Engineer: The target is a 4Fe-4S dicluster domain-containing protein from Coriobacteriia: MDFIQLQVNYLDWESPVVQSRRNMEVARKHGKPVVIMEPARGGRLADLPAAVAAPLLEARPDLCQASWAYRFCYNQPGVLTVLSGMSTSDQVRQNVAEWREHGDAFSPKEQKALDAACKVLASVPTVPCTNCRYCVKDCPQQIAIPEIMNLLNLEVQTENTEFAKQHYSWQAAPGRASDCIQCGACEAMCPQSIDIIEQLEKAAEHFE

The starting binder is a nanobody, numbered sequentially along its chain: EVQLVESGGGLVQAGGSLRLSCVASGITISGRRMAWYRQPPGNERDWVATITADKIYYADSVKGRFTVSRDNAKNTLYLQMNSLEPEDTATYYCWDSKERIWGQGTLVTVSS

Structure prediction before any mutation:
């Protein structure tokens, strides 16, 4: 049987980079069953900022945050299975087995709570990088500017500097954010008018 | 209205010198991050040099031959180009970081 592996979770659902919702829609239109990756985004959806978690806790004070991430995935149509991370508690593991077998649809109150949490996530200011890469051509330090802009956005959206810092350490690009000589070559070429030098200073401070 | 107007381009033999000027209006250039770029015929625009409040940076291809300076009293940015080579042939542009504006450019042609 043909299947597609997709990164799907409620954090990435409307992400302009991951596009979980659009990719699920395309898979469904073509009749392709889906194996979901990153249901809790490396465990980050088990450790949400208080403002994001508040509507979830109000709706279901008996559920841990990770339960919402796995329930979201198992409620999507056409899902064969969900590849899980290792940070799942025994209670969640038991509930996941039940959800896989029997389903556990969100009530209207629960869906409203998840929508509220996602609205808080979406309200976080981000760097408007479109990954066009015009900035990379003339960078004398060969800094991977679009990748770093995406990591700054990830940090803000998850409120998790250590997760973004780990991904930063995995980059293979020759230049690091701290190697920036502030020449401005990148900013002149950026169609989105991003203050790239300022953002690289922030990335060096946060991730190095 | 903010404007940058470049001048001083022309035809020069290899090994020669030119000084380009960028006169600014509508802004005060003192302490601002400003830059010189160049666009060789048929090619993309390349970074040449940047001046900030306290430092000047040069592309490797021009280091040691080109010097950026500014005259705050005349509100003018300069590019002194020495030991010119045919590869320096380009239209040279002044750019202001804060307003994100370009001048119209001045053509430099270096003959062999």
């Amino acid at each position: 049987m043909d299947f597609i592996q997709l990164q799907v979770n409620y954090l990435d659902w409307e992400s302009p980079v991951v596009q979980s919702r659009r990719n699920m829609e395309v898979a469904r239109k073509h009749g392709k069953p889906v194996v979901i990756m990153e249901p809790a985004r490396g465990g980050r959806l088990a450790d949400l900022p208080a403002a994001v978690a508040a509507p979830l806790l109000e709706a279901r004070p008996d559920l841990c945050q990770a339960s919402w991430a796995y329930r979201f995935c198992y409620n999507q149509p056409g899902v064969l299975t969900v590849l899980s991370g290792m940070s799942t508690s025994d209670q969640v593991r038991q509930n996941v087995a039940e959800w896989r077998e029997h389903g556990d649809a969100f009530s209207p109150k629960e869906q409203k709570a998840l929508d509220a949490a996602c609205k808080v996530l979406a309200s976080v200011p981000t760097v408007p990088c479109t990954n066009c890469r015009y900035c990379v051509k003339d960078c004398p330090q060969q800094i991977a500017i679009p990748e770093i802009m995406n990591l700054l956005n990830l940090e803000v959206q998850t409120e998790n500097t250590e997760f973004a810092k780990q991904h930063y350490s995995w980059q293979a690009a020759p230049g690091r954010a701290s190697d920036c000589i502030q020449c401005g070559a990148c900013e002149a070429m950026c169609p989105q008018s991003i203050d790239i030098i300022e953002q690289l200073e922030k990335a060096a401070e946060h991730f190095e | 209205e903010v404007q940058l107007v470049e001048s001083g381009g022309g035809l020069v033999q290899a090994g020669g010198s030119l000084r380009l000027s960028c006169v600014a209006s509508g802004i005060t250039i003192s302490g601002r991050r400003m830059a010189w770029y160049r666009q060789p015929p048929g090619n993309e625009r390349d970074w040449v040099a940047t001046i900030t409040a306290d430092k000047i940076y040069y592309a490797d291809s021009v280091k040691g031959r080109f010097t950026v300076s500014r005259d705050n009293a005349k509100n003018t940015l300069y590019l002194q180009m020495n030991s010119l080579e045919p590869e320096d042939t380009a239209t040279y542009y002044c750019w202001d970081s804060k307003e994100r504006i370009w001048g119209q450019g001045t053509l430099v042609t270096v003959s062999s």

Where do they meet?

Analyst: Mainly along target residues I181 to I197, a stretch of loop and helix, and around K137. The binder's W47, T50 and Y57 cover target I181, C183 and A185. Its W95 and W102 rest on target A188, and its R100 pairs with target D195. Every structure and change in binding here is predicted, not measured. Each round is compared with the reference, the best design so far.

Engineer: Does Y57→S/S97→Y retain, exceed or fall short of the reference's binding?

Analyst: It is predicted to fall short. Binder Y57 packs against target I181, while S97 only grazes target E187. The variant has no reliable pose, so either the lost ring or the added bulk could be responsible.

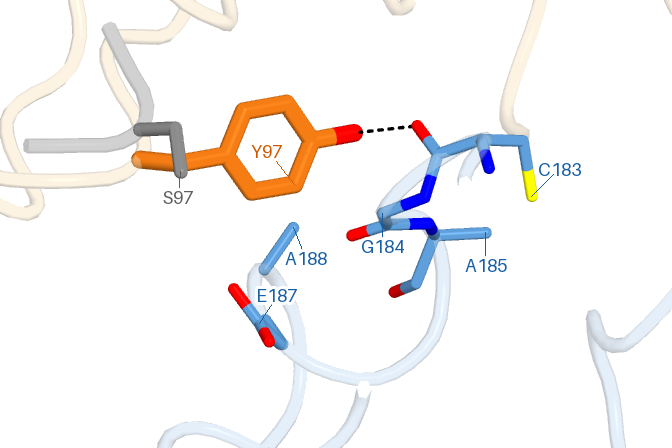
S97→Y, with the old side chain gray, the new one orange, and target residues including E187 and A188 blue. Dashes in these pictures mark polar contacts in a single prediction; a bond that most other predictions lack is treated as absent in the text.

Engineer: Briefly, how does T50→F change binding?

Analyst: It erodes predicted binding. Binder T50 lies against target C183 and hydrogen-bonds to its backbone. Phenylalanine cannot make that bond and may be too large, though no dependable pose emerges to check.

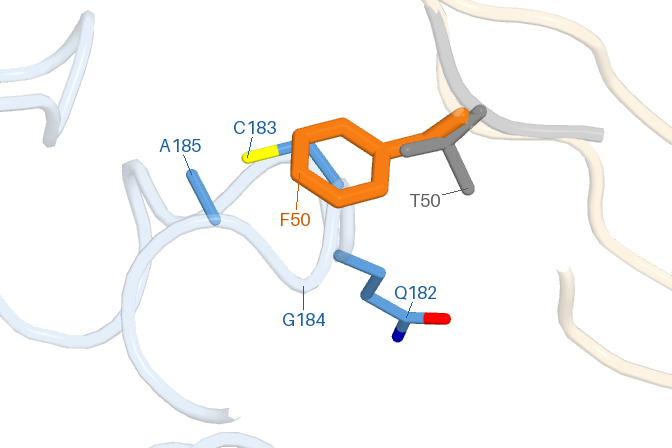
T50→F overlaid on the reference pose, near target C183.

Engineer: Will the target be bound less tightly after T52→Y/Y57→F?

Analyst: No, more tightly, by prediction. Binder position 52 only brushes target Q182 either way. F57 keeps target I181 and adds C183, and binder Y37 gains packing on target M189. A purely hydrophobic ring may suit this patch, but the replacements share the credit. Both enter the reference.

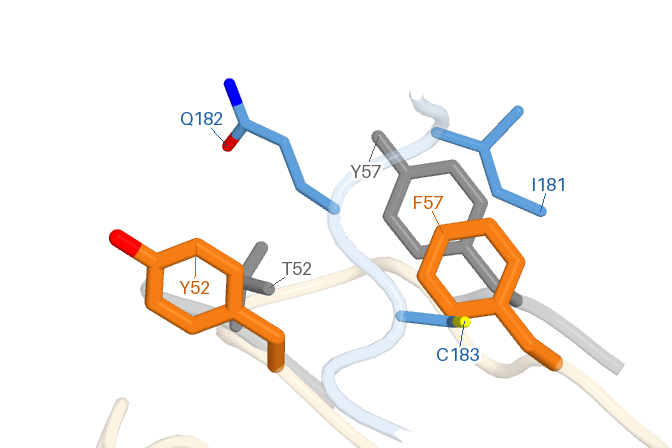
T52→Y/Y57→F beside target I181, Q182 and C183.

Engineer: Rate S97→K: helps, hurts or neutral?

Analyst: It helps in the model and is carried forward. Where serine hardly reaches target E187, lysine packs against it and forms salt bridges with E187 and D195. A long, positive side chain seems well matched to these acids. Binder R45 also picks up target M189 and F57 picks up Q182, while R33 leaves target I197.

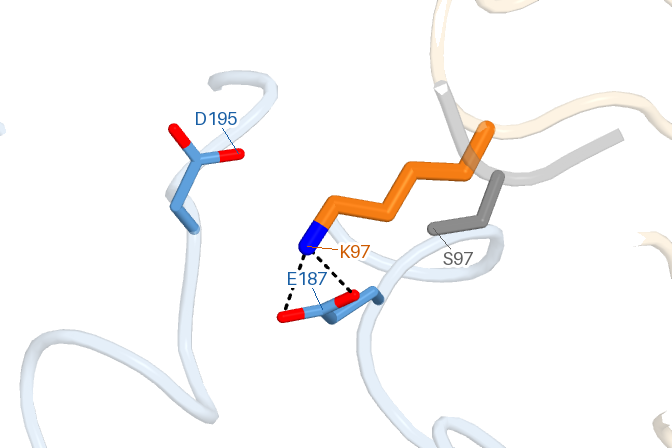
S97→K with target E187 and D195.

Engineer: Is W95→L bad news for binding?

Analyst: Yes, predicted binding suffers badly. Binder W95 spreads over target E187 and A188, and leucine yields no trustworthy pose. Hydrophobicity alone is apparently no substitute for the broad ring.

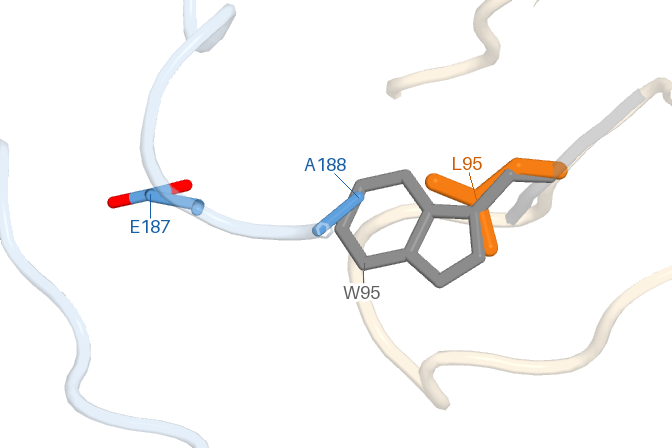
W95→L overlaid on the reference pose, by target E187 and A188.

Engineer: Where does W95→F/R100→Y stand against the reference?

Analyst: Far short in predicted binding, with no credible pose. The ring over target A188 shrinks, and the binder loses the charge that pairs with target D195. Either could matter.

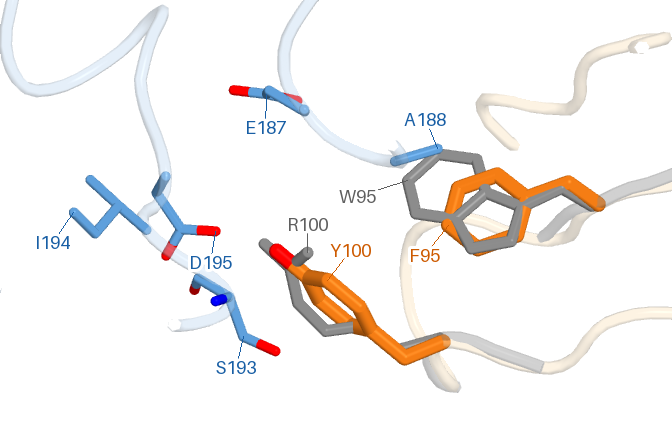
W95→F/R100→Y overlaid on the reference pose, near target E187, A188 and D195.

Engineer: What does W95→H/R100→K do to binding?

Analyst: It sharply erodes computed binding, and the pose is uncertain. Lysine keeps the charge but may not reproduce arginine's hydrogen bond to the backbone of target S193. Histidine also offers target A188 a smaller, more polar ring, so lysine cannot be judged alone.

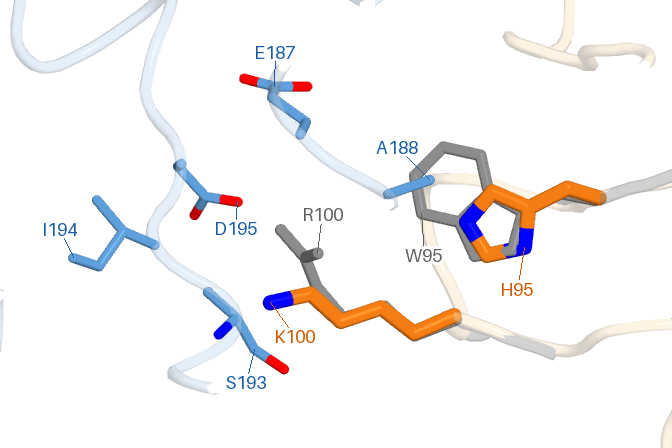
W95→H/R100→K overlaid on the reference pose, near target A188, S193 and D195.

Engineer: Is the target held less tightly after R100→S?

Analyst: Yes, much less, the prediction says. Serine just skims target S193, losing arginine's backbone bond there and its salt bridge to D195. This lone replacement suggests that the position needs reach and charge.

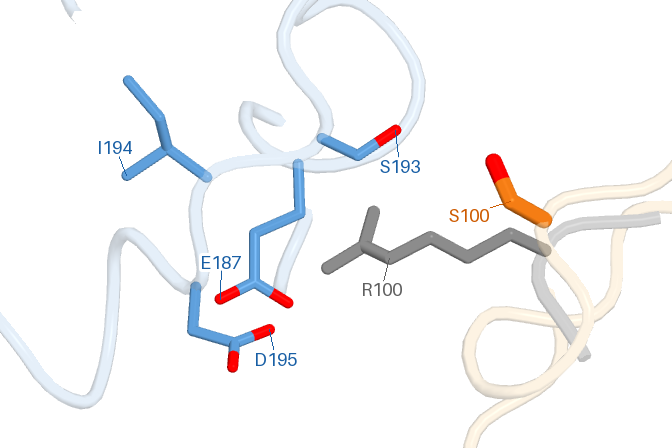
R100→S with target S193 and D195.

Engineer: Does F57→L/K97→S help, hurt or do neither?

Analyst: It hurts predicted binding greatly, and no pose is convincing. The binder gives up both the ring on target I181 to C183 and the charge facing E187 and D195, so the blame cannot be divided.

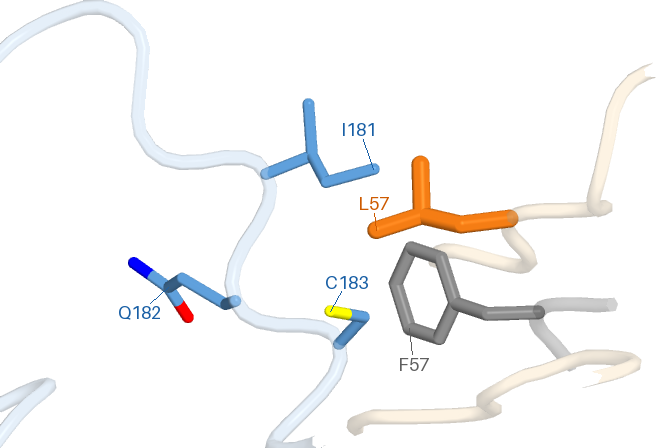
F57→L with target I181, Q182 and C183.

Engineer: Does R33→L/W95→Y spell trouble?

Analyst: Yes, expected binding drops steeply, without a reliable pose. In the reference, binder R33 hydrogen-bonds to the backbone of target Q182, which leucine's side chain cannot do. Tyrosine may also cover target E187 and A188 less well than tryptophan.

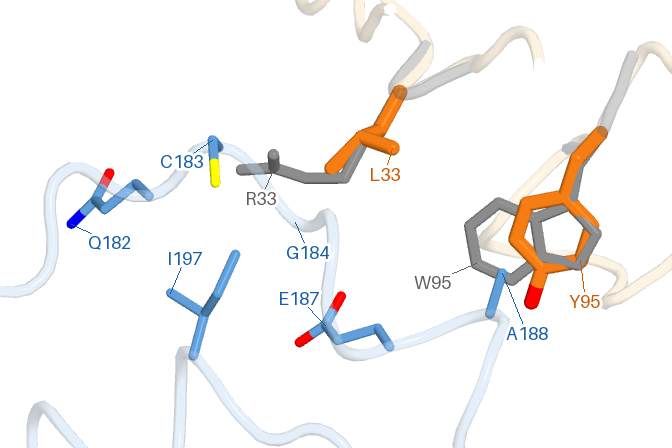
R33→L/W95→Y overlaid on the reference pose, near target Q182, E187 and A188.

Engineer: Does K55→R/K98→E match, beat or trail the reference?

Analyst: It beats it in predicted binding, and both replacements stay. Binder K55 has no lasting contact, whereas arginine hydrogen-bonds to target Q182. Position 98 stays clear of the target before and after. The new bond is a plausible cause, but the charge reversal could contribute.

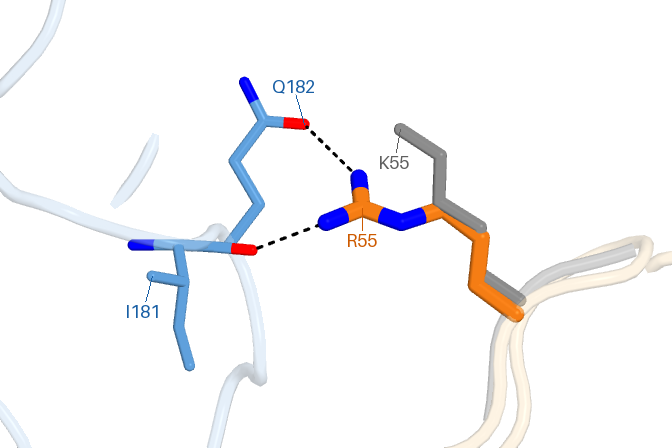
K55→R near target I181 and Q182.

Engineer: What follows from W95→V/K97→Y?

Analyst: Modelled binding erodes severely, with no dependable pose. Valine offers target A188 much less surface than tryptophan, and tyrosine cannot replace lysine's salt bridges to target E187 and D195.

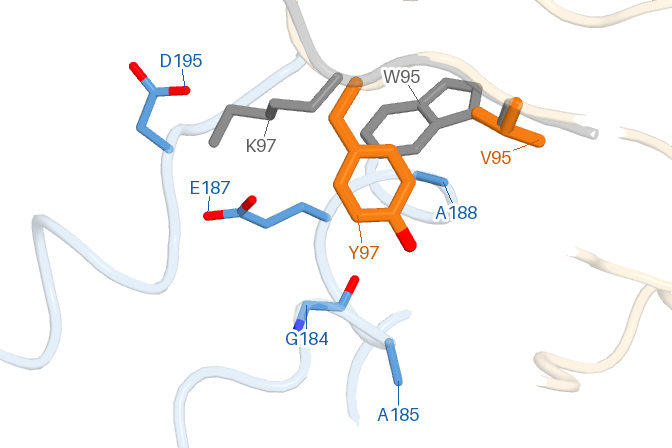
W95→V/K97→Y overlaid on the reference pose, near target E187, A188 and D195.

Engineer: Will A53→E loosen the hold on the target?

Analyst: No, it is predicted to be about equally tight. Neither side chain makes steady contact from this CDR2 position, which probably explains the tolerance. The reference keeps alanine.

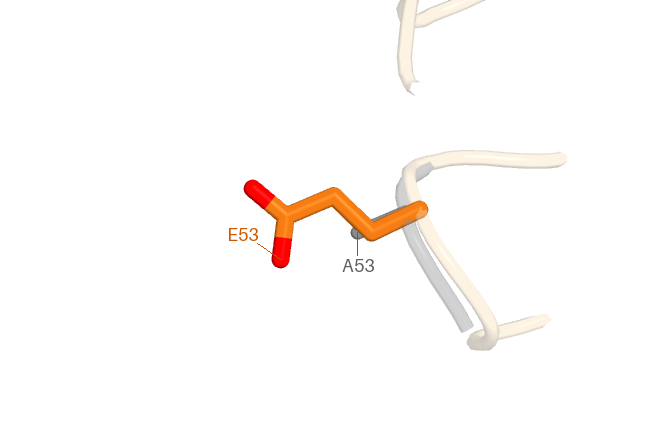
A53→E, with no target residue close enough to draw.

Engineer: How does R33→D/F57→W rate?

Analyst: It hurts a great deal in the model, and the binder sits differently. Its contacts with target I181 to C183 from these positions are gone. D33 instead bonds to the backbone of target G78, unfavorably close to acidic D104, and W57 lies on the target's own R100. Either replacement might drive the shift.

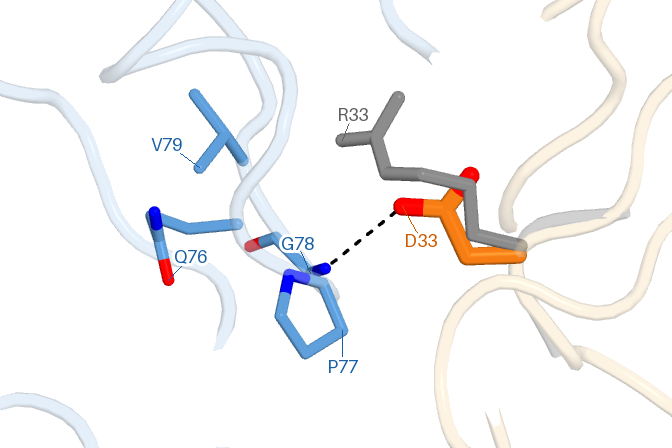
R33→D, with the old binder laid onto the new pose near target Q76 to V79.

Engineer: Is T50→I/F57→I bad news?

Analyst: Yes, computed binding suffers heavily, and the pose is unresolved. Isoleucine is branched like threonine but lacks the hydroxyl for the backbone of target C183. At binder position 57, it removes the flat ring against target I181. Both losses may count.

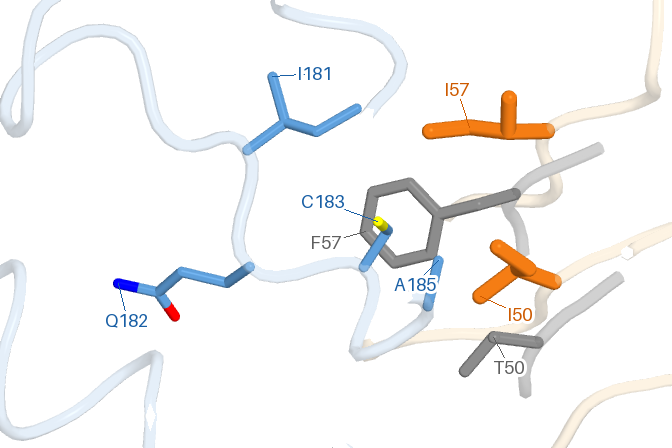
T50→I/F57→I beside target I181, C183 and A185.

Engineer: How does R55→K/F57→H compare with the reference?

Analyst: It falls far short, by prediction. Binder H57 still packs on target I181 and C183 and adds a bond to the I181 backbone. However, both positions lose target Q182, binder K97 loses its bridge to target D195, and R45 leaves M189. The new hydrogen bond apparently does not compensate.

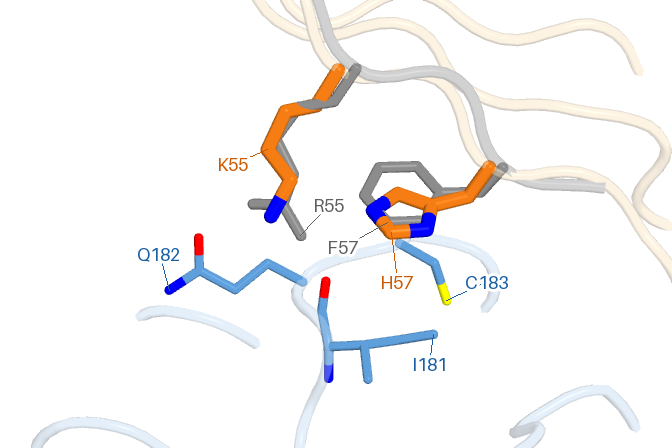
R55→K/F57→H with target I181, Q182 and C183.

Engineer: How does K97→A affect binding?

Analyst: It strongly erodes predicted binding. Alanine reaches neither target E187 nor D195, and binder R55 and F57 also let go of target Q182. The lysine may therefore steady the wider interface.

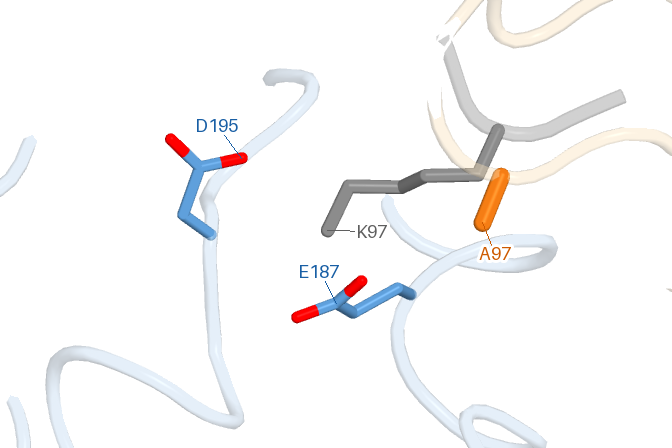
K97→A with target E187 and D195.

Engineer: Will the target be bound less tightly after Y52→H/I56→L?

Analyst: No, about as tightly in the model. Neither binder position has a lasting contact before or after, which hints that F57 matters more than Y52. The reference is unchanged.

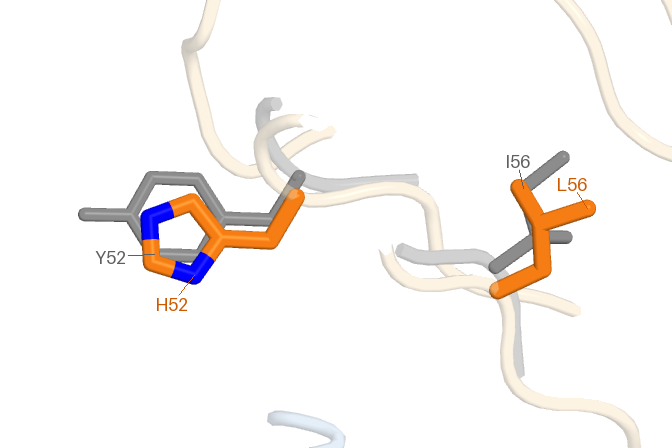
Y52→H/I56→L, with no target residue near enough to draw.

Engineer: Which design is best overall?

Analyst: The one carrying T52→Y/K55→R/Y57→F/S97→K/K98→E. It is predicted to bind far better than the start, with moderate confidence in its interface. Its sequence is: EVQLVESGGGLVQAGGSLRLSCVASGITISGRRMAWYRQPPGNERDWVATIYADRIFYADSVKGRFTVSRDNAKNTLYLQMNSLEPEDTATYYCWDKEERIWGQGTLVTVSS

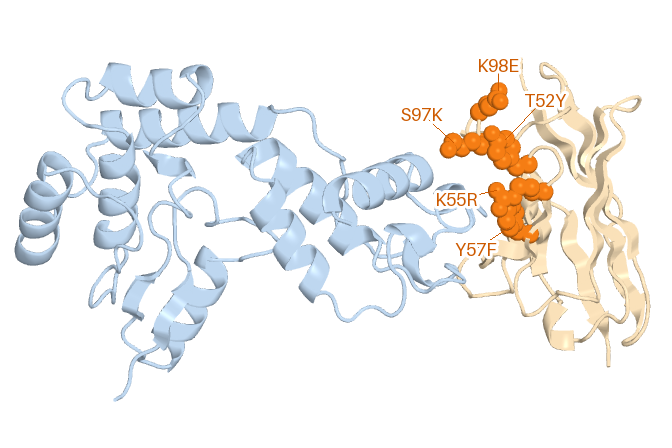
The final complex, with the target pale blue, the binder pale orange and the replaced side chains as orange spheres.

Engineer: So what does this target want from a binder?

Analyst: The predictions favor long, positive side chains facing target E187 and D195, here binder K97 and R100, beside the broad ring of W95 over target A188. Single replacements support each of these. Along target I181 to C183, they favor a small hydrogen-bonding residue at binder position 50 and, less certainly because the replacements come in pairs, phenylalanine at 57 and arginines at 33 and 55. Binder framework residues Y37, R45, D46, W47 and W102 complete the interface but are untested.

The predictions argue against shrinking W95, trading K97 or R100 for short neutral residues, or putting a bulky hydrophobe at position 50. Binder positions 52, 53 and 56 appear to leave room for variation.